Designing a nanobody against a bAvd-like protein

The binder covers a helical surface on a bAvd-like domain-containing protein from Campylobacterales, where aromatic and aliphatic side chains lie among charged ones. Every structure and binding outcome here is computed rather than measured.

Target: MNENYPIIVKSYSLSLWYIKKIEKLPKNHRYTLGEKIQHSLIELLMTLSDTIYSKDKANLLLRANQEIERLRLLTKLLKDLSILSSDNHRFIISALNEIGQMIGGWKKTLT

Starting nanobody: QVQLQESGGGLVQPGGSLRLSCAASGTLSRYNLMGWYRQAPGKERELVASILDDDIKYYAESVEGRFTISRDNVKNTLYLQMNSLKPEDTAMYYCRDEEDTSWGQGTQVTVSS

In silico complex, binder last:
């Protein structure tokens, strides 16, 4: 893991925790909503990792933002279905907001 | 199997500070969400702050800017630094690994003139 990039460290920590949370979901949701969340977490992590060495950083950061918004929506859905606690929803949204702010900061360094 | 023991509570004046400690009997997982909770008399227990590893921290709106959660992985201890304390912060405070199904005895914080 690239420890020189705090955004990678935070995204990895969130993803590891959230994926383990998904594994404990009821079967009805684990392989449907859970799988979509897991996919978006992995895409976010891989996209941010690819950004480090890419010459097209702006495009990758846009894609990372899109995954953040997808994760917000899916997380809200889990909360509204009462599968995810309100405390966990607030933690996840707060973490996604921090990562989003870091993406925004990274974009500013490109201009 | 990891047991958690809260300490550091006490009586303090408004505006004062306290540091709560949560000592673990074994290694705290870096990959589990740890939290501080509080319960005032007649109220439901509420999450005050949580931490994942030492990278991601969450605070309830009522304490943001005044409280700081941290952990020491060498000492296997979770901390809650509470500054600018208000009477509304009076409660029994508990630490907890999210995966646990039980609560400890907690540590009482009383903020009064």
């Amino acid at each position: 893991m690239n420890e020189n990039y705090p955004i990678i460290v935070k995204s990895y920590s969130l993803s590891l925790w959230y994926i383990k949370k998904i594994e404990k979901l009821p079967k009805n949701h684990r392989y449907t909503l859970g799988e979509k969340i897991q996919h978006s977490l992995i895409e976010l992590l891989m996209t941010l990792s690819d950004t480090i060495y890419s010459k097209d950083k702006a495009n990758l950061l846009l894609r990372a933002n899109q995954e953040i918004e997808r994760l917000r929506l899916l997380t809200k859905l889990l909360k509204d279905l009462s599968i995810l606690s309100s405390d966990n929803h607030r933690f996840i949204i707060s973490a996604l907001n921090e990562i989003g702010q870091m993406i925004g900061g990274w974009k500013k360094t490109l201009t | 199997q990891v047991q958690l023991q809260e300490s550091g509570g006490g009586l303090v004046q408004p505006g004062g500070s306290l540091r709560l400690s949560c000592a673990a009997s074994g290694t705290l997982s870096r990959y589990n969400l740890m939290g501080w909770y509080r319960q005032a008399p007649g109220k439901e227990r509420e999450l005050v702050a949580s931490i994942l590893d030492d990278d991601i921290k969450y605070y309830a709106e009522s304490v943001e800017g005044r409280f700081t959660i941290s952990r020491d992985n060498v000492k296997n201890t979770l901390y809650l630094q509470m500054n600018s304390l208000k009477p509304e912060d009076t409660a029994m405070y508990y630490c907890r690994d999210e995966e646990d199904t039980s609560w400890g005895q907690g540590t009482q914080v009383t903020v009064s003139s």

Numbering runs sequentially along each chain, not by an antibody scheme. All replacements are in the binder's CDR loops: positions 28–33 lie in CDR1, 52–58 in CDR2, and 98–99 in CDR3.

Q: Are Y31M and Y58M bad news for binding?

A: Yes, predicted binding suffers. The binder shifts pose, and M31 loses the tyrosine's packing on target L16. M58 trades a hydrogen bond to target R90 for packing around S13, L14 and W17.

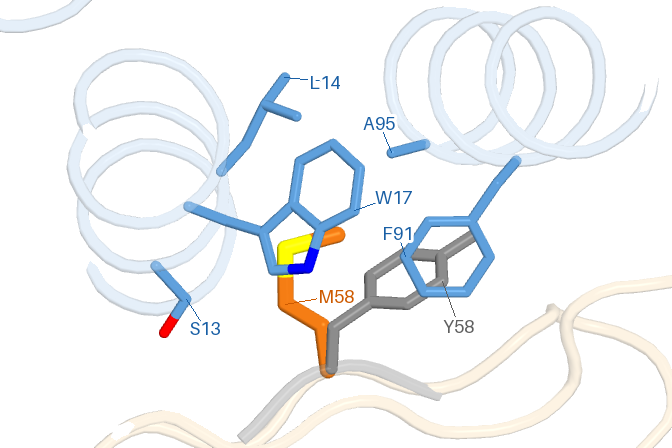
Y58M near target S13, L14, W17 and F91, with the old binder laid onto the new pose (old side chain gray, new orange, target blue). Only one of the repeated predictions is pictured each time, with dashes for its possible hydrogen bonds; the text follows the consensus of the predictions, so the two can differ.

Q: Would L33F, L52F and E98L change how the starting design binds?

A: Yes, it is predicted to bind far more weakly. No reliable pose emerges. Both leucines sat against target W17 and F91, where rings may be too bulky, and L98 cannot keep the salt bridge to target K21.

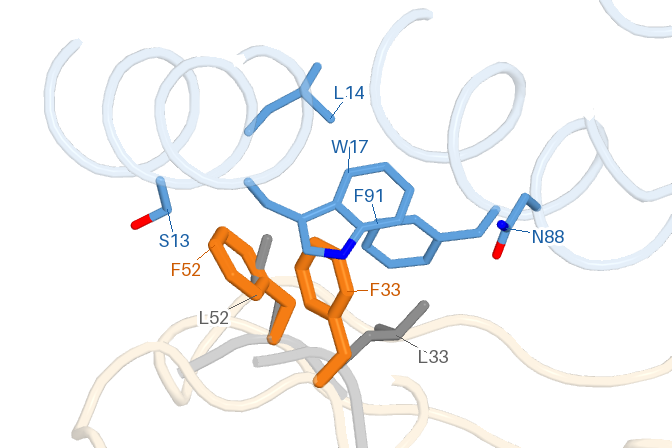
L33F and L52F near target W17 and F91, laid onto the earlier pose.

Q: Is the variant with Y31A, L52V and Y58D a stronger binder?

A: No, it is predicted to bind about as well. A31 still reaches target L16, and V52 keeps the leucine's partners. D58 exchanges the hydrogen bond to target R90 for a salt bridge, perhaps compensating for the lost ring.

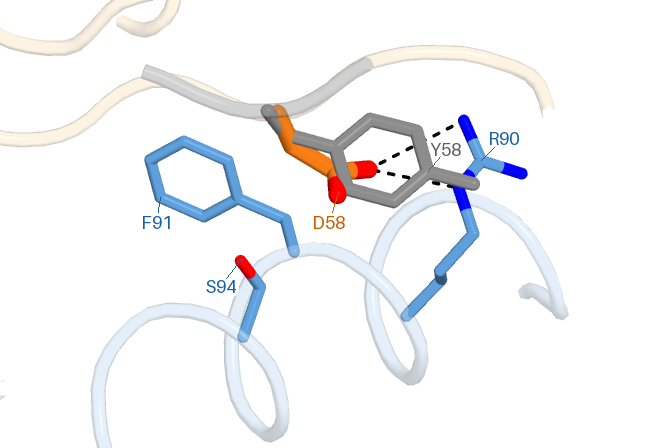
Y58D beside target R90, F91 and S94.

Q: Are Y31V and E98W neutral for binding?

A: No, they are predicted to be very detrimental. The complex cannot be modelled with confidence. Tryptophan puts a large uncharged ring where glutamate paired with target K21, a plausible cause, though Y31V may contribute.

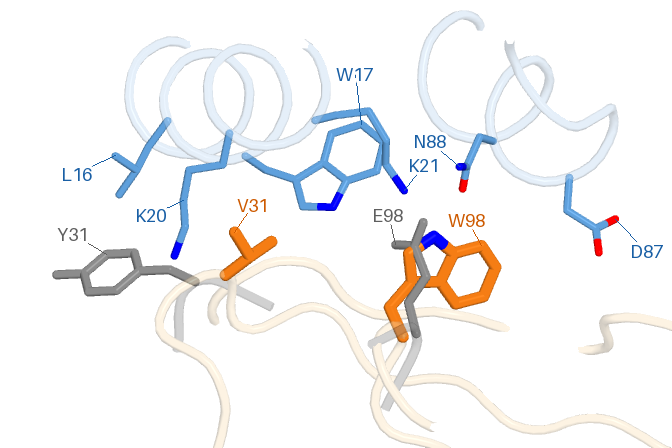
E98W and Y31V near target L16, W17 and K21, laid onto the earlier pose.

Q: Before ordering the variant with K57N and Y58Q, should I expect better or worse binding?

A: Much worse, by prediction. Position 57 only grazes target S94 either way. Q58 still lies against target R90 and F91 but offers no ring, charge or hydrogen bond there, which may matter. Binder D55 also swaps its hydrogen bond to target S13 for a salt bridge with K10.

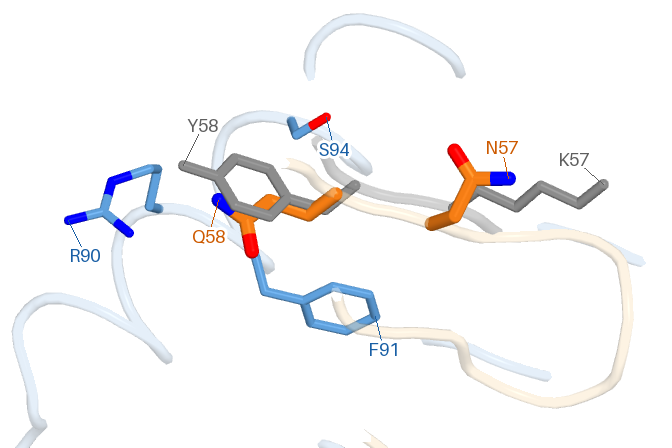
Y58Q and K57N beside target R90, F91 and S94.

Q: Do L28I, D55V and Y58F spell trouble for binding?

A: No, predicted binding rises. Position 28 makes no lasting contact. V55 keeps the backbone hydrogen bond to target K10 and adds packing on V9 and K10, while F58 rests on target R90, F91 and S94 without a hydroxyl.

Binder D53 takes over hydrogen bonding to target S13, and binder Y31 gains Y12 and S13. Broader packing may explain the gain, and all three replacements carry forward.

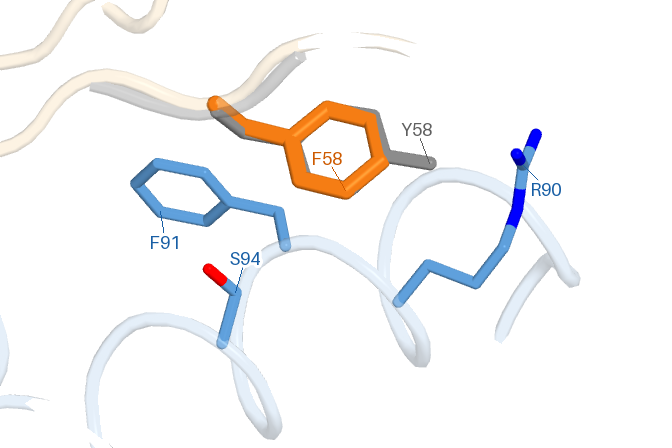
Y58F beside target R90, F91 and S94.

Q: Would Y31F and K57T bind any differently from this best design so far?

A: Essentially no differently, in the prediction. F31 keeps target Y12, S13 and L16, suggesting the hydroxyl is dispensable, and T57 gives up only glancing contacts. Neither is kept.

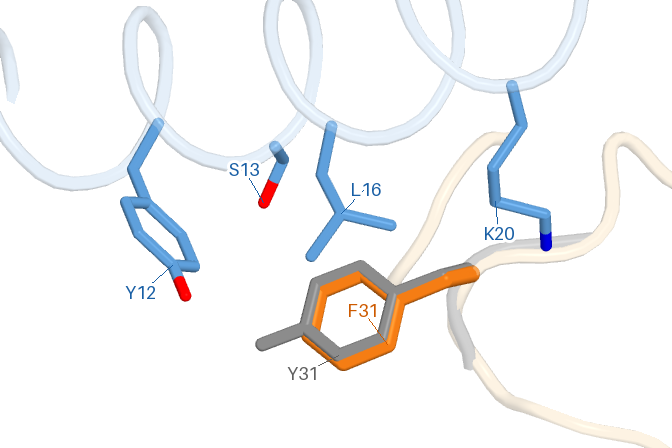
Y31F among target Y12, S13, L16 and K20.

Q: Do L33I and D53K make a stronger binder?

A: No, a weaker one is predicted. I33 retains target W17 and F91, but the long, positive K53 loses the aspartate's hydrogen bond to target S13. Binder Y31 also slips off Y12 and S13.

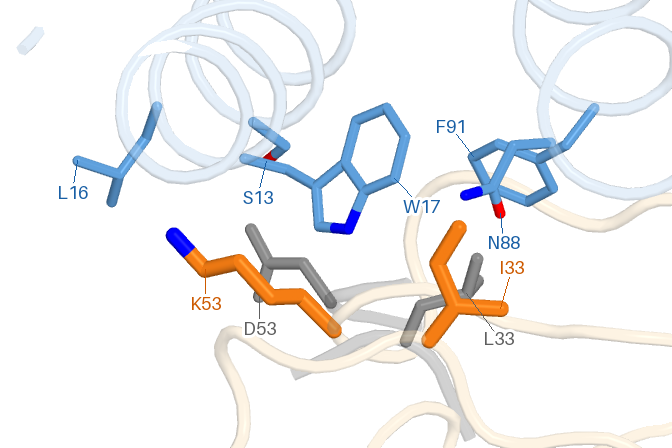
L33I and D53K near target S13, W17 and F91.

Q: Is pairing D53N with E98R a neutral change?

A: No, it is computed to be detrimental. N53 preserves the bond to target S13, so suspicion falls on the charge reversal. R98 still bonds to target N88 but loses W17 and the salt bridge to K21, which binder E99 picks up.

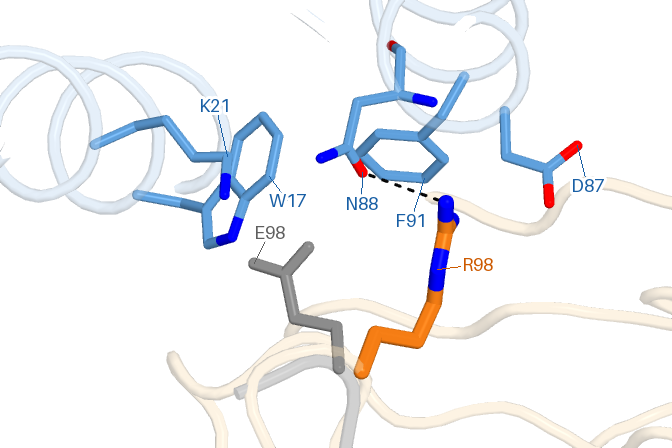
E98R near target W17, K21, D87 and N88.

Q: If I order L33V, L52F and V55I together, do I get better or worse binding?

A: Far worse, according to the model. V33 and F52 both lose target F91, and I55 loses the backbone bond to target K10. Binder Y31 and E98 shed contacts too, suggesting that the resized side chains unsettle the whole fit.

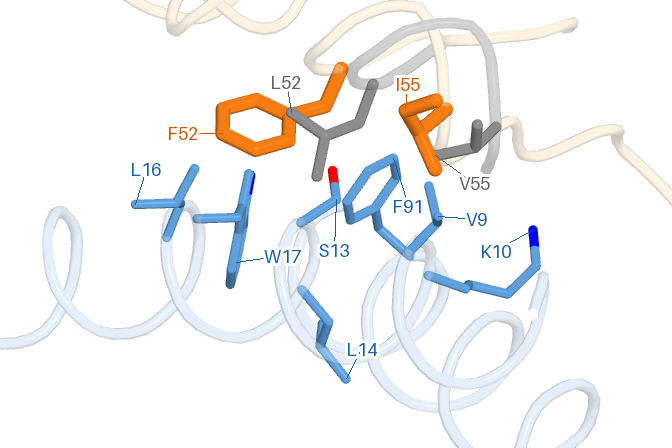
L52F and V55I near target V9, K10, S13, W17 and F91.

Q: Are F58I and E99P bad news?

A: Yes, modelled binding suffers. I58 keeps target F91 and S94 but leaves R90, whose flat guanidinium group can pair well with a ring. Proline forfeits the salt bridge to target K24. Either loss could be responsible.

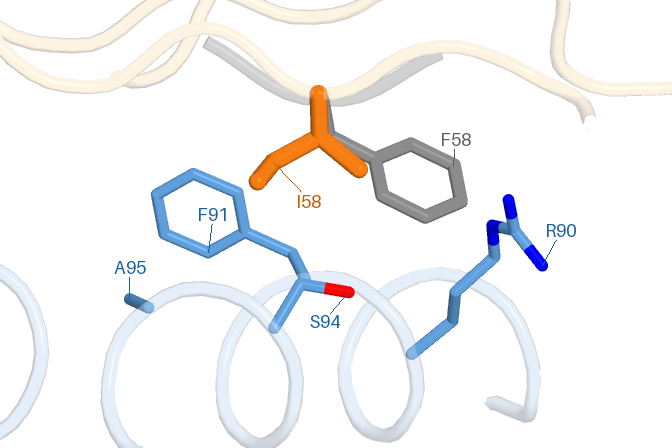
F58I beside target R90, F91, S94 and A95.

Q: Would L33N, V55I and F58M alter binding?

A: Yes, it is expected to be much weaker. N33 sets a polar amide against target W17 and F91, probably a poor match, and M58 loses target R90. I55 keeps the valine's contacts and adds target S13, while binder Y31 loses Y12 and S13.

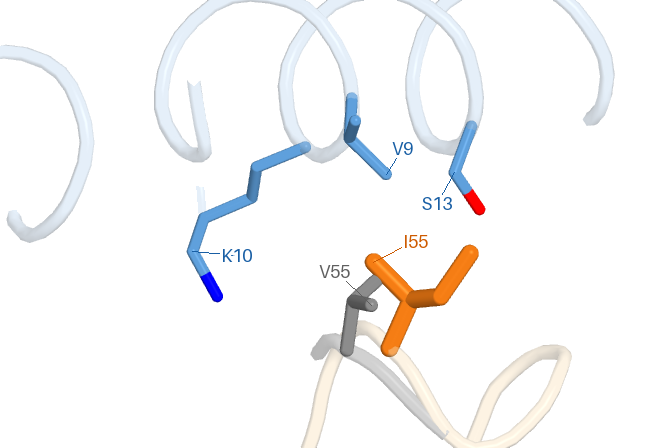
V55I beside target V9, K10 and S13.

Q: Is the variant with I56L and E98D stronger?

A: Yes, stronger in the prediction. L56 fills the same site among target K10, L14, F91 and A95. The shorter D98 keeps target K21 and N88 while leaving W17, and binder F58 loses S94. The contacts alone do not explain the gain, but both replacements carry forward.

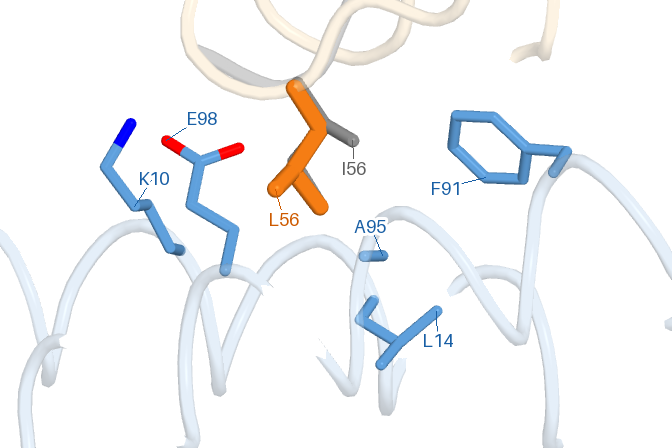
I56L among target K10, L14, F91, A95 and E98.

Q: Are V55D, L56I and D98E neutral together?

A: No, the predicted damage is large. No dependable pose is found. Aspartate removes the valine that packed on target V9 and K10, yet all three residues were present in the starting design, so the size of the drop is unexplained.

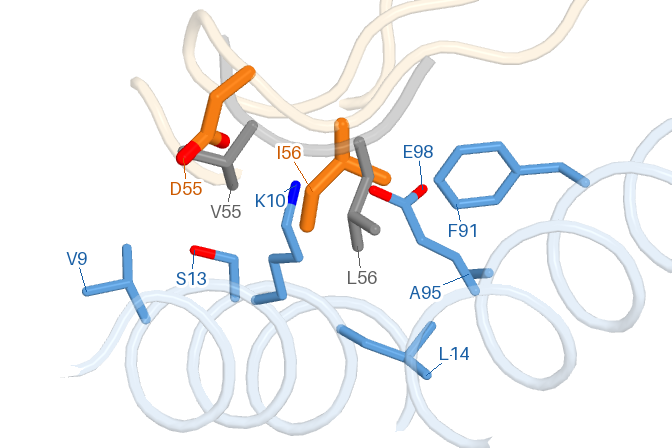
L56I and V55D near target V9, K10, L14 and F91, laid onto the earlier pose.

Q: Would an order for N32R, L52A and V55I bring better or worse binding than the best design so far?

A: Worse; predicted binding drops. R32 finds no stable partner, and I55 matches the valine's contacts. A52 keeps target F91 but seems too short to reach S13 and W17. Binder Y31 again loses target Y12 and S13.

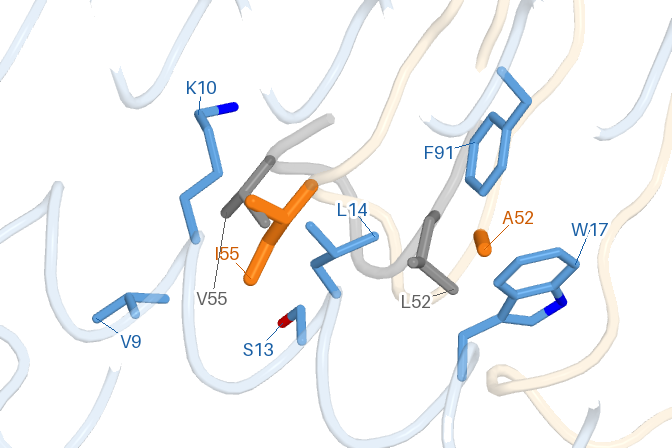
V55I and L52A near target V9, K10, S13, W17 and F91.

Q: Do N32K, L33T and L52N hurt binding?

A: Yes, severely in the prediction. The binder has no convincing pose. N32 only brushed target K20, so the likelier cause is putting polar side chains where two leucines covered target W17 and F91.

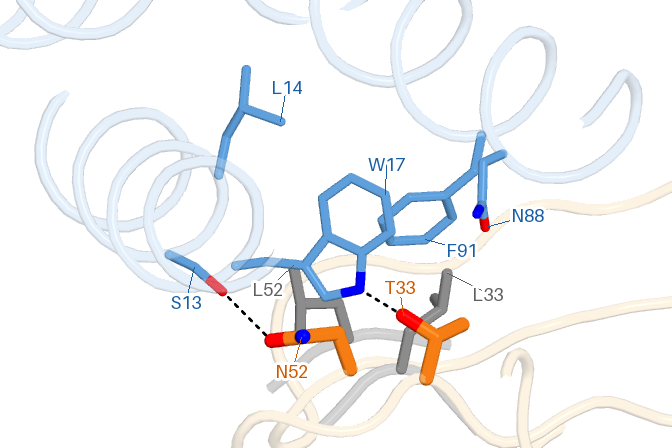
L52N and L33T near target S13, W17 and F91.

The best design overall carries L28I, D55V, I56L, Y58F and E98D. It is predicted to bind better than the start, with a confidently modelled interface.

Final nanobody: QVQLQESGGGLVQPGGSLRLSCAASGTISRYNLMGWYRQAPGKERELVASILDDVLKFYAESVEGRFTISRDNVKNTLYLQMNSLKPEDTAMYYCRDDEDTSWGQGTQVTVSS

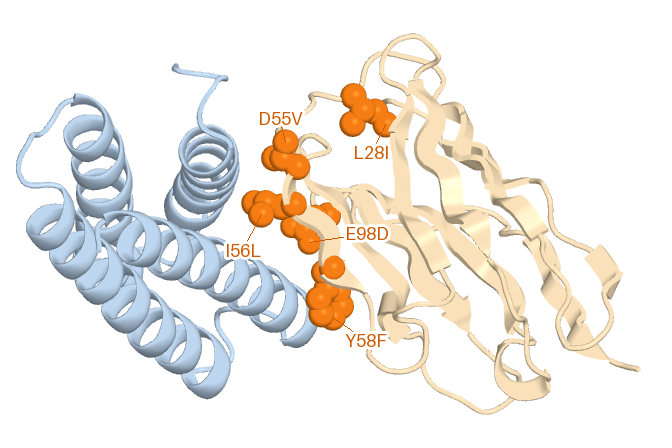
The final complex, with the target pale blue, the binder pale orange and side chains that differ from the start as orange spheres.

Since replacements always came in groups, individual preferences are inferences. The predictions favor a hydrophobic core, with binder L33 and L52 on target W17 and F91, L56 by L14 and A95, and V55 against V9 and K10. Binder F58 suits target R90 and F91, and a ring at 31 covers target Y12, S13 and L16, although a variant with aspartate at 58 and alanine at 31 matched the start.

Around that core, they favor binder D53 bonding to target S13, and acids at binder 98 and 99 facing target K21 and K24. They argue against bulky or polar residues at 33 and 52, alanine at 52, lysine at 53, isoleucine at 55, methionine, isoleucine or glutamine at 58, and losing either CDR3 negative charge.